# Substitutions in a minibinder directed at a bacterial cupin

The target was a cupin from a Rhodospirillaceae bacterium, possibly a single domain of the protein, with the sequence: MKTVVLTLDEYLSWRSSEEDLCLRLTSGDTAAITISENGHDAQAIHLNIGSEIEIPAGQWFTIETLGIQTKITFNKDKFKETIAPHEWRPTPRSSALN

The starting design was a minibinder of 82 residues: EEESYTSMSIRAPYMSDSLRERLRRLANELFRDRLGVDDVEIDFEVKGGTHIFRFRVPSRYRAEPEYQEIFRELRRLVFRNQ

The site centred on the target segment from G39 to H46. The binder's first strand paired with the backbone of target A42 and A44, while a binder loop reached target H40 and W88. The binder's second helix laid F71 and F79 over a largely nonpolar patch, including target A32, T34, A44 and L66, and directed R72, R75 and R76 at target E64. All structures, and all judgements of whether a substitution strengthened, weakened or maintained binding, were computed rather than measured.

## The paired strand and its surroundings

The first candidate combined S to P at position 9 with R to Y at position 62, which left the predicted hold on the target far looser than that of the starting design. No reliable complex emerged. Binder S9 had formed backbone hydrogen bonds with target A42 and A44, and proline, lacking an amide hydrogen, plausibly broke this pairing. Binder R62's hydrogen bond to the backbone of target G39 was also at stake, so neither substitution could be blamed alone.

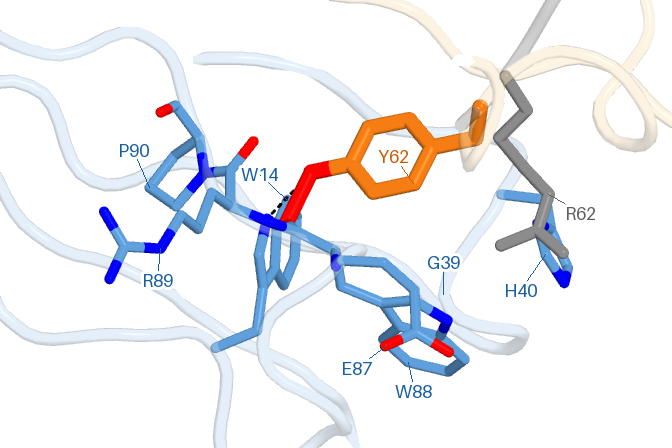
R to Y at position 62 near target G39, H40 and W88, with the old side chain gray, the new one orange and target residues blue. These views use one predicted model apiece and draw its polar contacts as dashes; a bond that most other predictions lack is treated as absent in the text.

The next candidate, with T to D at position 6, S to Q at 9, A to S at 63 and R to K at 75, was predicted to be a much inferior binder to the running best, still the starting design. Its placement was uncertain. Binder T6 had hydrogen-bonded to the backbone of target H40, and R75 had formed a salt bridge with target E64. Lysine keeps the charge but lacks arginine's flat, branched tip, one possible contribution to the loss.

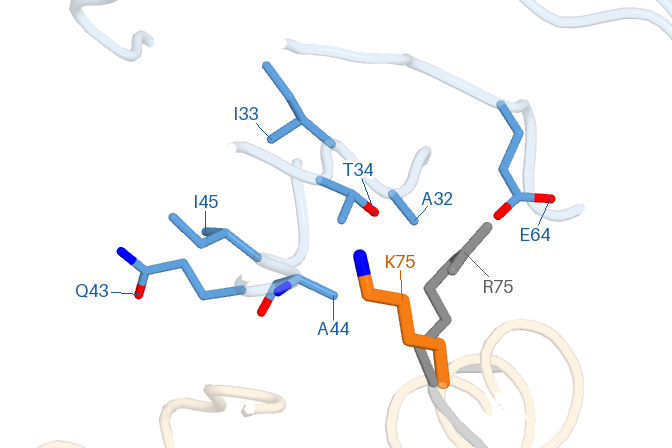
R to K at position 75, superimposed on the earlier pose, with target A32, A44 and E64.

The computed effect on affinity of R to A at position 11 and I to F at position 52 was beneficial, and this candidate became the running best. Binder A11 gave up arginine's contacts with target Q43 but kept the backbone bond to target A44. Q43 now hydrogen-bonded to binder S9 and grazed F52, on the binder's third strand, where isoleucine had made no lasting contact. The smaller residue may have freed Q43 for other partners, although the substitutions were not tested separately.

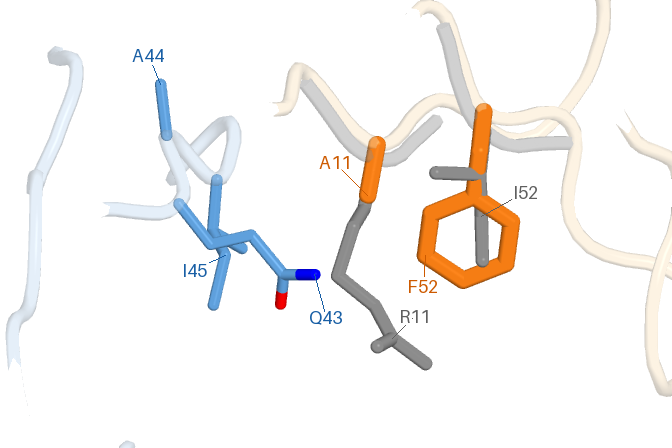
R to A at position 11 and I to F at position 52, with target Q43, A44 and I45.

## The helix over the nonpolar patch and target E64

Carrying Y to H at position 5 and F to Y at position 79, the binder was expected to attach much less firmly, and no dependable arrangement was found. Binder Y5 had bonded to target H40 through its backbone, whereas F79 had nestled among target A32, A44, I45, H46 and L66. Burying a hydroxyl in these mostly nonpolar surroundings was the likelier cost.

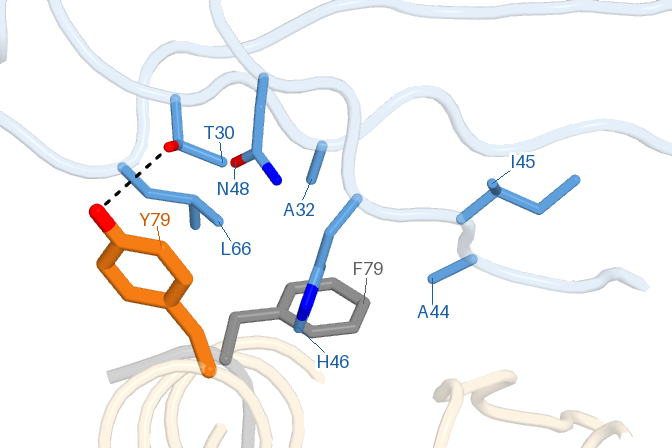
F to Y at position 79 among target A32, A44, I45, H46 and L66.

Together, I to S at position 10, F to Y at 52, F to M at 71 and R to K at 72 left the modelled hold far looser, with no well-defined complex. Binder I10 and F52 had only brushed the target, but F71 had covered target T34, A42 and A44, and R72 had paired with target E64. Exchanging a rigid ring for a flexible chain while altering the salt bridge may have unseated the helix.

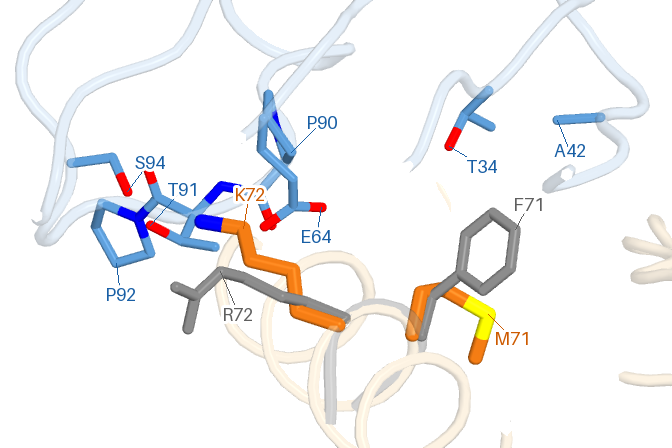
R to K at position 72 and F to M at position 71, overlaid on the earlier pose, with target T34, A42 and E64.

In predicted binding, Y to R at position 5, T to Q at 6, A to S at 63 and R to D at 75 made the candidate greatly inferior to the running best. It could not be placed with confidence. Aspartate put a negative charge where binder R75 had paired with target E64, probably turning attraction into repulsion. The other substitutions affected residues that had met target H40 and E87, and may also have contributed.

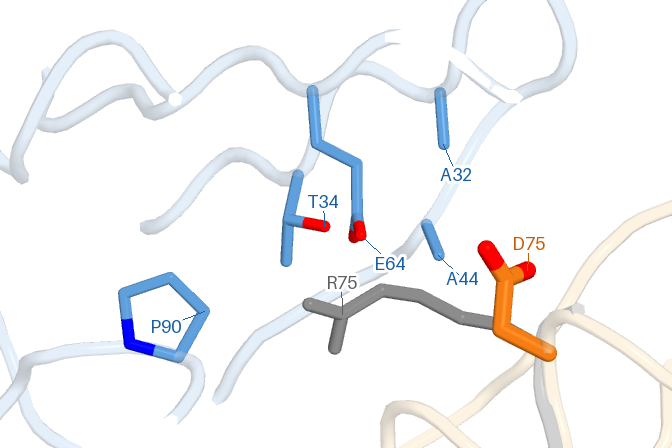
R to D at position 75, superimposed on the earlier pose, with target A44 and E64.

For A to S at position 63, R to W at 72, R to I at 76 and F to V at 79, the expected effect on affinity was strongly detrimental. The binding mode was unresolved. Both binder arginines had formed salt bridges with target E64, which hydrophobic replacements cannot do, and valine was probably too short to fill the space occupied by F79.

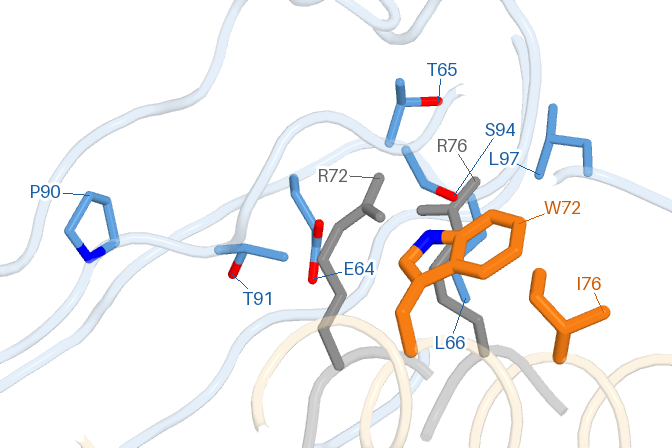
R to W at position 72 and R to I at position 76, with target E64, T65, L66 and T91.

## Around target Q43 and the loop from E87 to T91

With E to P at position 2, S to K at 9, A to I at 63 and E to M at 69, the binder was predicted to attach more firmly, and all four substitutions were carried forward. Binder K9 preserved the strand pairing and lay against target Q43, replacing serine's hydrogen bond. Position 2 had no persistent contact before or after, while positions 63 and 69 lost theirs with target E87 and T91. Hydrogen bonds from binder Y5 and S59 to target H40 also disappeared. Lysine's long aliphatic stem may have helped, but the contacts did not fully explain the gain.

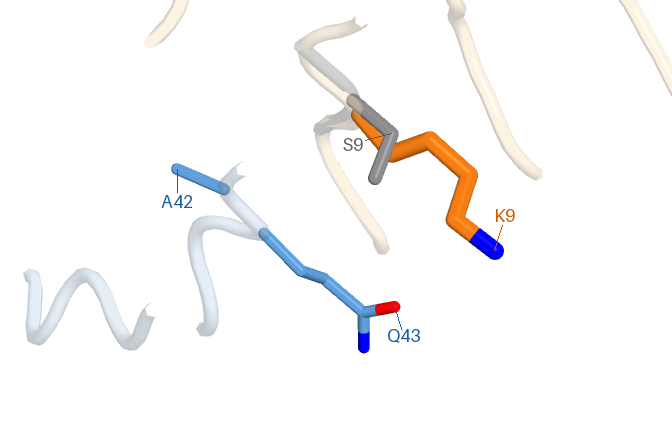
S to K at position 9 beside target A42 and Q43.

M to T at position 8 and R to Y at position 72 left the computed hold much looser than that of the new running best, and no trustworthy structure resulted. Binder M8 had rested on target A42, and R72 had formed a salt bridge with target E64. Threonine's shorter reach, tyrosine's lack of charge, or both could account for the loss.

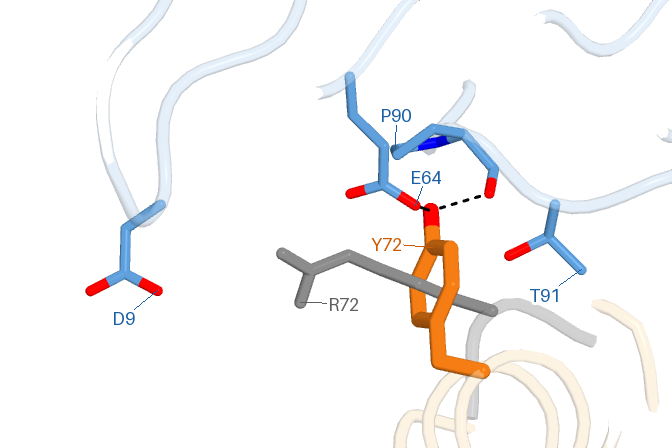
R to Y at position 72 near target E64, P90 and T91.

K to N at position 9 and A to Y at position 11 produced a binder predicted to be far inferior to the running best. Yet binder N9 kept lysine's contacts, and Y11 added packing and a hydrogen bond with target Q43. Binder T6 traded its hydrogen bond to the backbone of target H40 for simple packing. Crowding around Q43 was conceivable, but these modest changes did not account for so large a decline.

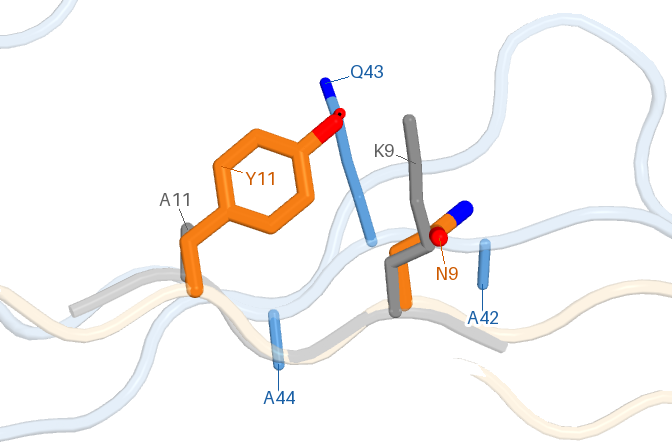
K to N at position 9 and A to Y at position 11, with target A42, Q43 and A44.

The modelled effect on affinity of Y to H at position 5, S to T at 7, Q to M at 68 and Q to N at 82 was beneficial, making this the running best. Binder T7 retained its backbone bonds and added packing against target D41. Binder M68 lay against target W88 and P90, where glutamine had met W88 and R89; methionine suits such aromatic and aliphatic rings. H5 touched the target only lightly, and N82 made no stable contact.

Elsewhere, binder F52 settled against target Q43, and binder R75 against target A32 and E64. Binder F71 lost target T34 and A42, and R72 lost its packing, though not its salt bridge, with target E64. No single substitution could be credited, but the tolerance of H5 suggested that Y79 had caused the earlier loss.

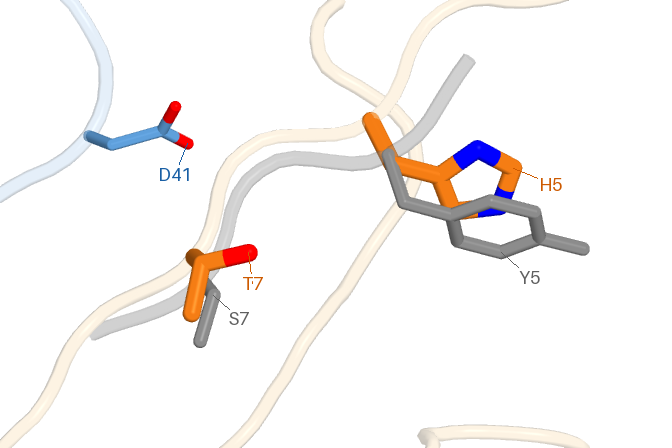
S to T at position 7 and Y to H at position 5 beside target D41.

## The arginines of the binder's loop and helix

Bearing M to R at position 69 and R to A at position 75, the binder was expected to attach far less firmly, and its position became uncertain. Binder M69 had made no regular contact, whereas R75 had lain across target A32 and A44 while pairing with E64. Alanine offers neither that reach nor the charge, and an arginine at 69 apparently did not compensate.

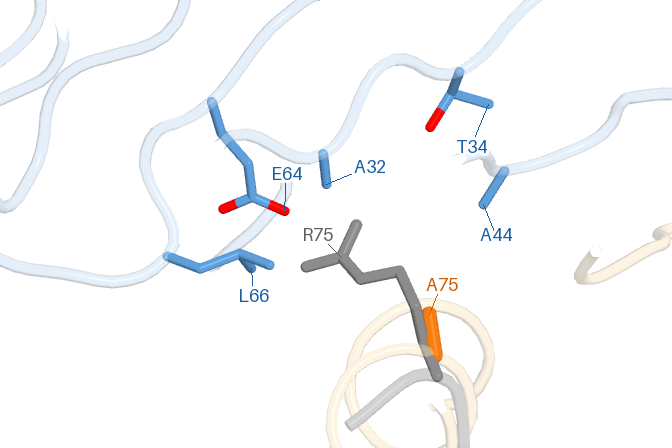
R to A at position 75, with target A32, A44 and E64.

M to S at position 8, F to L at 52, R to K at 62 and R to Q at 72 loosened the predicted hold greatly, and the binder shifted on the target. Binder S8 exchanged packing against target T34 and A42 for a hydrogen bond to the A42 backbone, while binder L52 and K62 disengaged. Binder Q72 lost the salt bridge to target E64, bonding instead to target W14 and the backbone of W88. The new hydrogen bonds seemingly could not repay the lost packing and charge pairing.

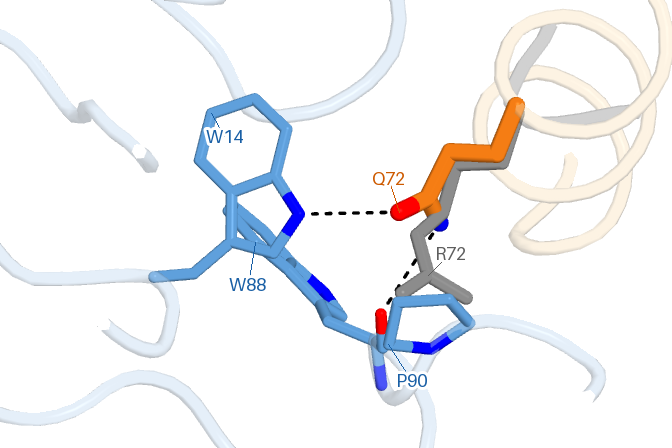
R to Q at position 72, with the old binder superimposed on the new pose, near target W14, W88 and P90.

I to Q at position 10, R to W at 62, I to V at 63 and F to Y at 71 made the candidate much inferior to the running best in computed binding. No credible complex was obtained. Binder I10 and F71 had both been near target A44, whose methyl group offers polar replacements no partner. Tryptophan may also have been unable to reproduce binder R62's fit with target G39, H40 and W88.

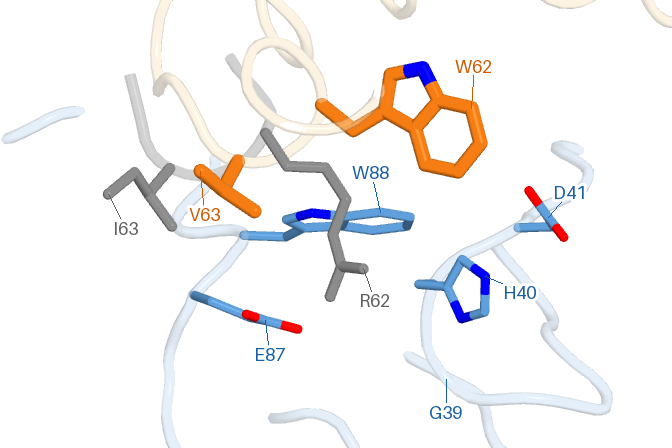
R to W at position 62 and I to V at position 63, overlaid on the earlier pose, with target G39, H40, E87 and W88.

## The strand pairing at target A42 and A44

The predicted effect on affinity of K to P at position 9, A to L at 11, F to M at 71 and R to M at 72 was severely detrimental, leaving the binding geometry undetermined. Proline again removed an amide hydrogen from the paired strand, and methionine at 72 could not form a salt bridge with target E64. Strand and helix were probably weakened together.

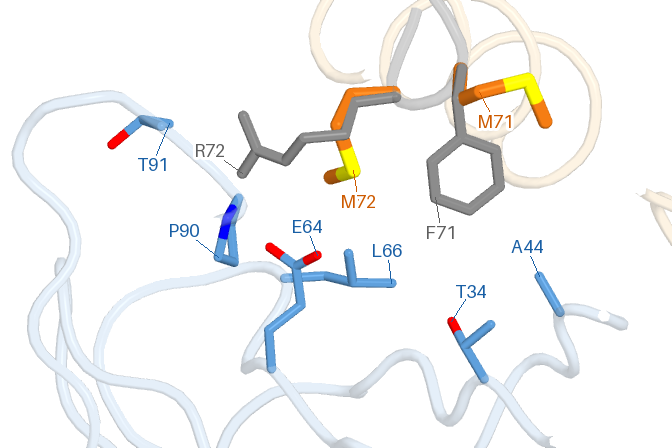
R to M at position 72 and F to M at position 71, superimposed on the earlier pose, with target A44, E64 and P90.

Carrying T to D at position 7, K to R at 9, I to F at 10 and A to Q at 11, the binder was modelled as attaching much less firmly. The strand stayed paired, and binder F10 and Q11 gained contact with target A44 and H46, respectively. However, the binder moved, and its T6, F71 and F79 lost interactions with target H40, A44 and A32, in that order. Binder D7 also lay against target D41, so repulsion between like charges may have added to the cost.

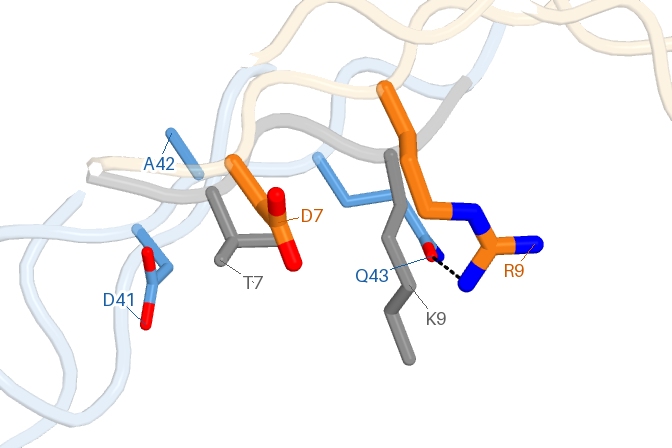
K to R at position 9 and T to D at position 7, with target D41, A42 and Q43.

T to S at position 7, K to S at 9, A to R at 11 and M to E at 69, all reversions to starting residues, left the predicted hold far looser. The backbone pairing survived, but binder S7 and S9 replaced packing against target D41 and Q43 with hydrogen bonds. Binder R11 leaned on target I45, and position 69 remained out of steady contact. The result was consistent with the earlier gains at these positions, without revealing which mattered most.

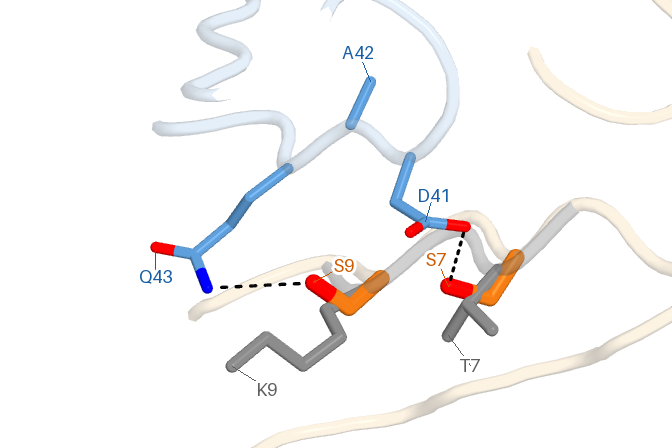
K to S at position 9 and T to S at position 7, with target D41, A42 and Q43.

With I to V at position 10, A to P at 11, R to E at 62 and I to E at 63, expected binding was far inferior to that of the running best. No reliable placement was found. Proline probably disturbed the pairing of position 11 with target A44, while the glutamates removed binder R62 and brought negative charge near target E87.

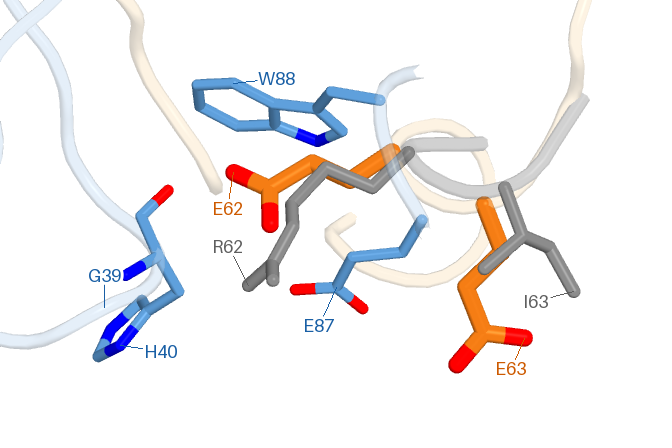
R to E at position 62 and I to E at position 63, overlaid on the earlier pose, with target G39, H40, E87 and W88.

## The interface as a whole

The best design overall, predicted to bind far better than the starting design, had the sequence: EPESHTTMKIAAPYMSDSLRERLRRLANELFRDRLGVDDVEIDFEVKGGTHFFRFRVPSRYRIEPEYMMIFRELRRLVFRNN

It differed from the start by P2, H5, T7, K9, A11, F52, I63, M68, M69 and N82, and its interface was modelled with confidence.

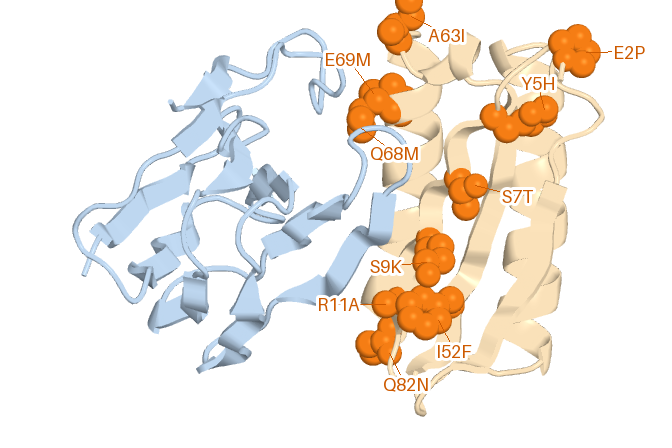
The final complex, with the target pale blue, the binder pale orange and side chains that differ from the start shown as orange spheres.

The predictions favored a binder strand running along target H40 to A44, with threonines at 6 and 7, methionine at 8 over target T34 and A42, and a small residue at 11. Binder K9 and F52 both lay against target Q43. On the helix, they favored phenylalanines at 71 and 79 over the nonpolar patch and arginines at 72 and 75 facing target E64. Binder R62 and M68 completed the interface around target W88.

They disfavored candidates with proline in the paired strand, larger residues at 11, acidic residues near target D41, E64 or E87, or replacements of the interface phenylalanines and of R62, R72 or R75, even by tyrosine or lysine. Because substitutions always came in groups, these preferences remained inferences. Across the candidates, predicted binding was best served by keeping the strand pairing, salt bridges and nonpolar packing together, and additional hydrogen bonds were no assurance of improvement.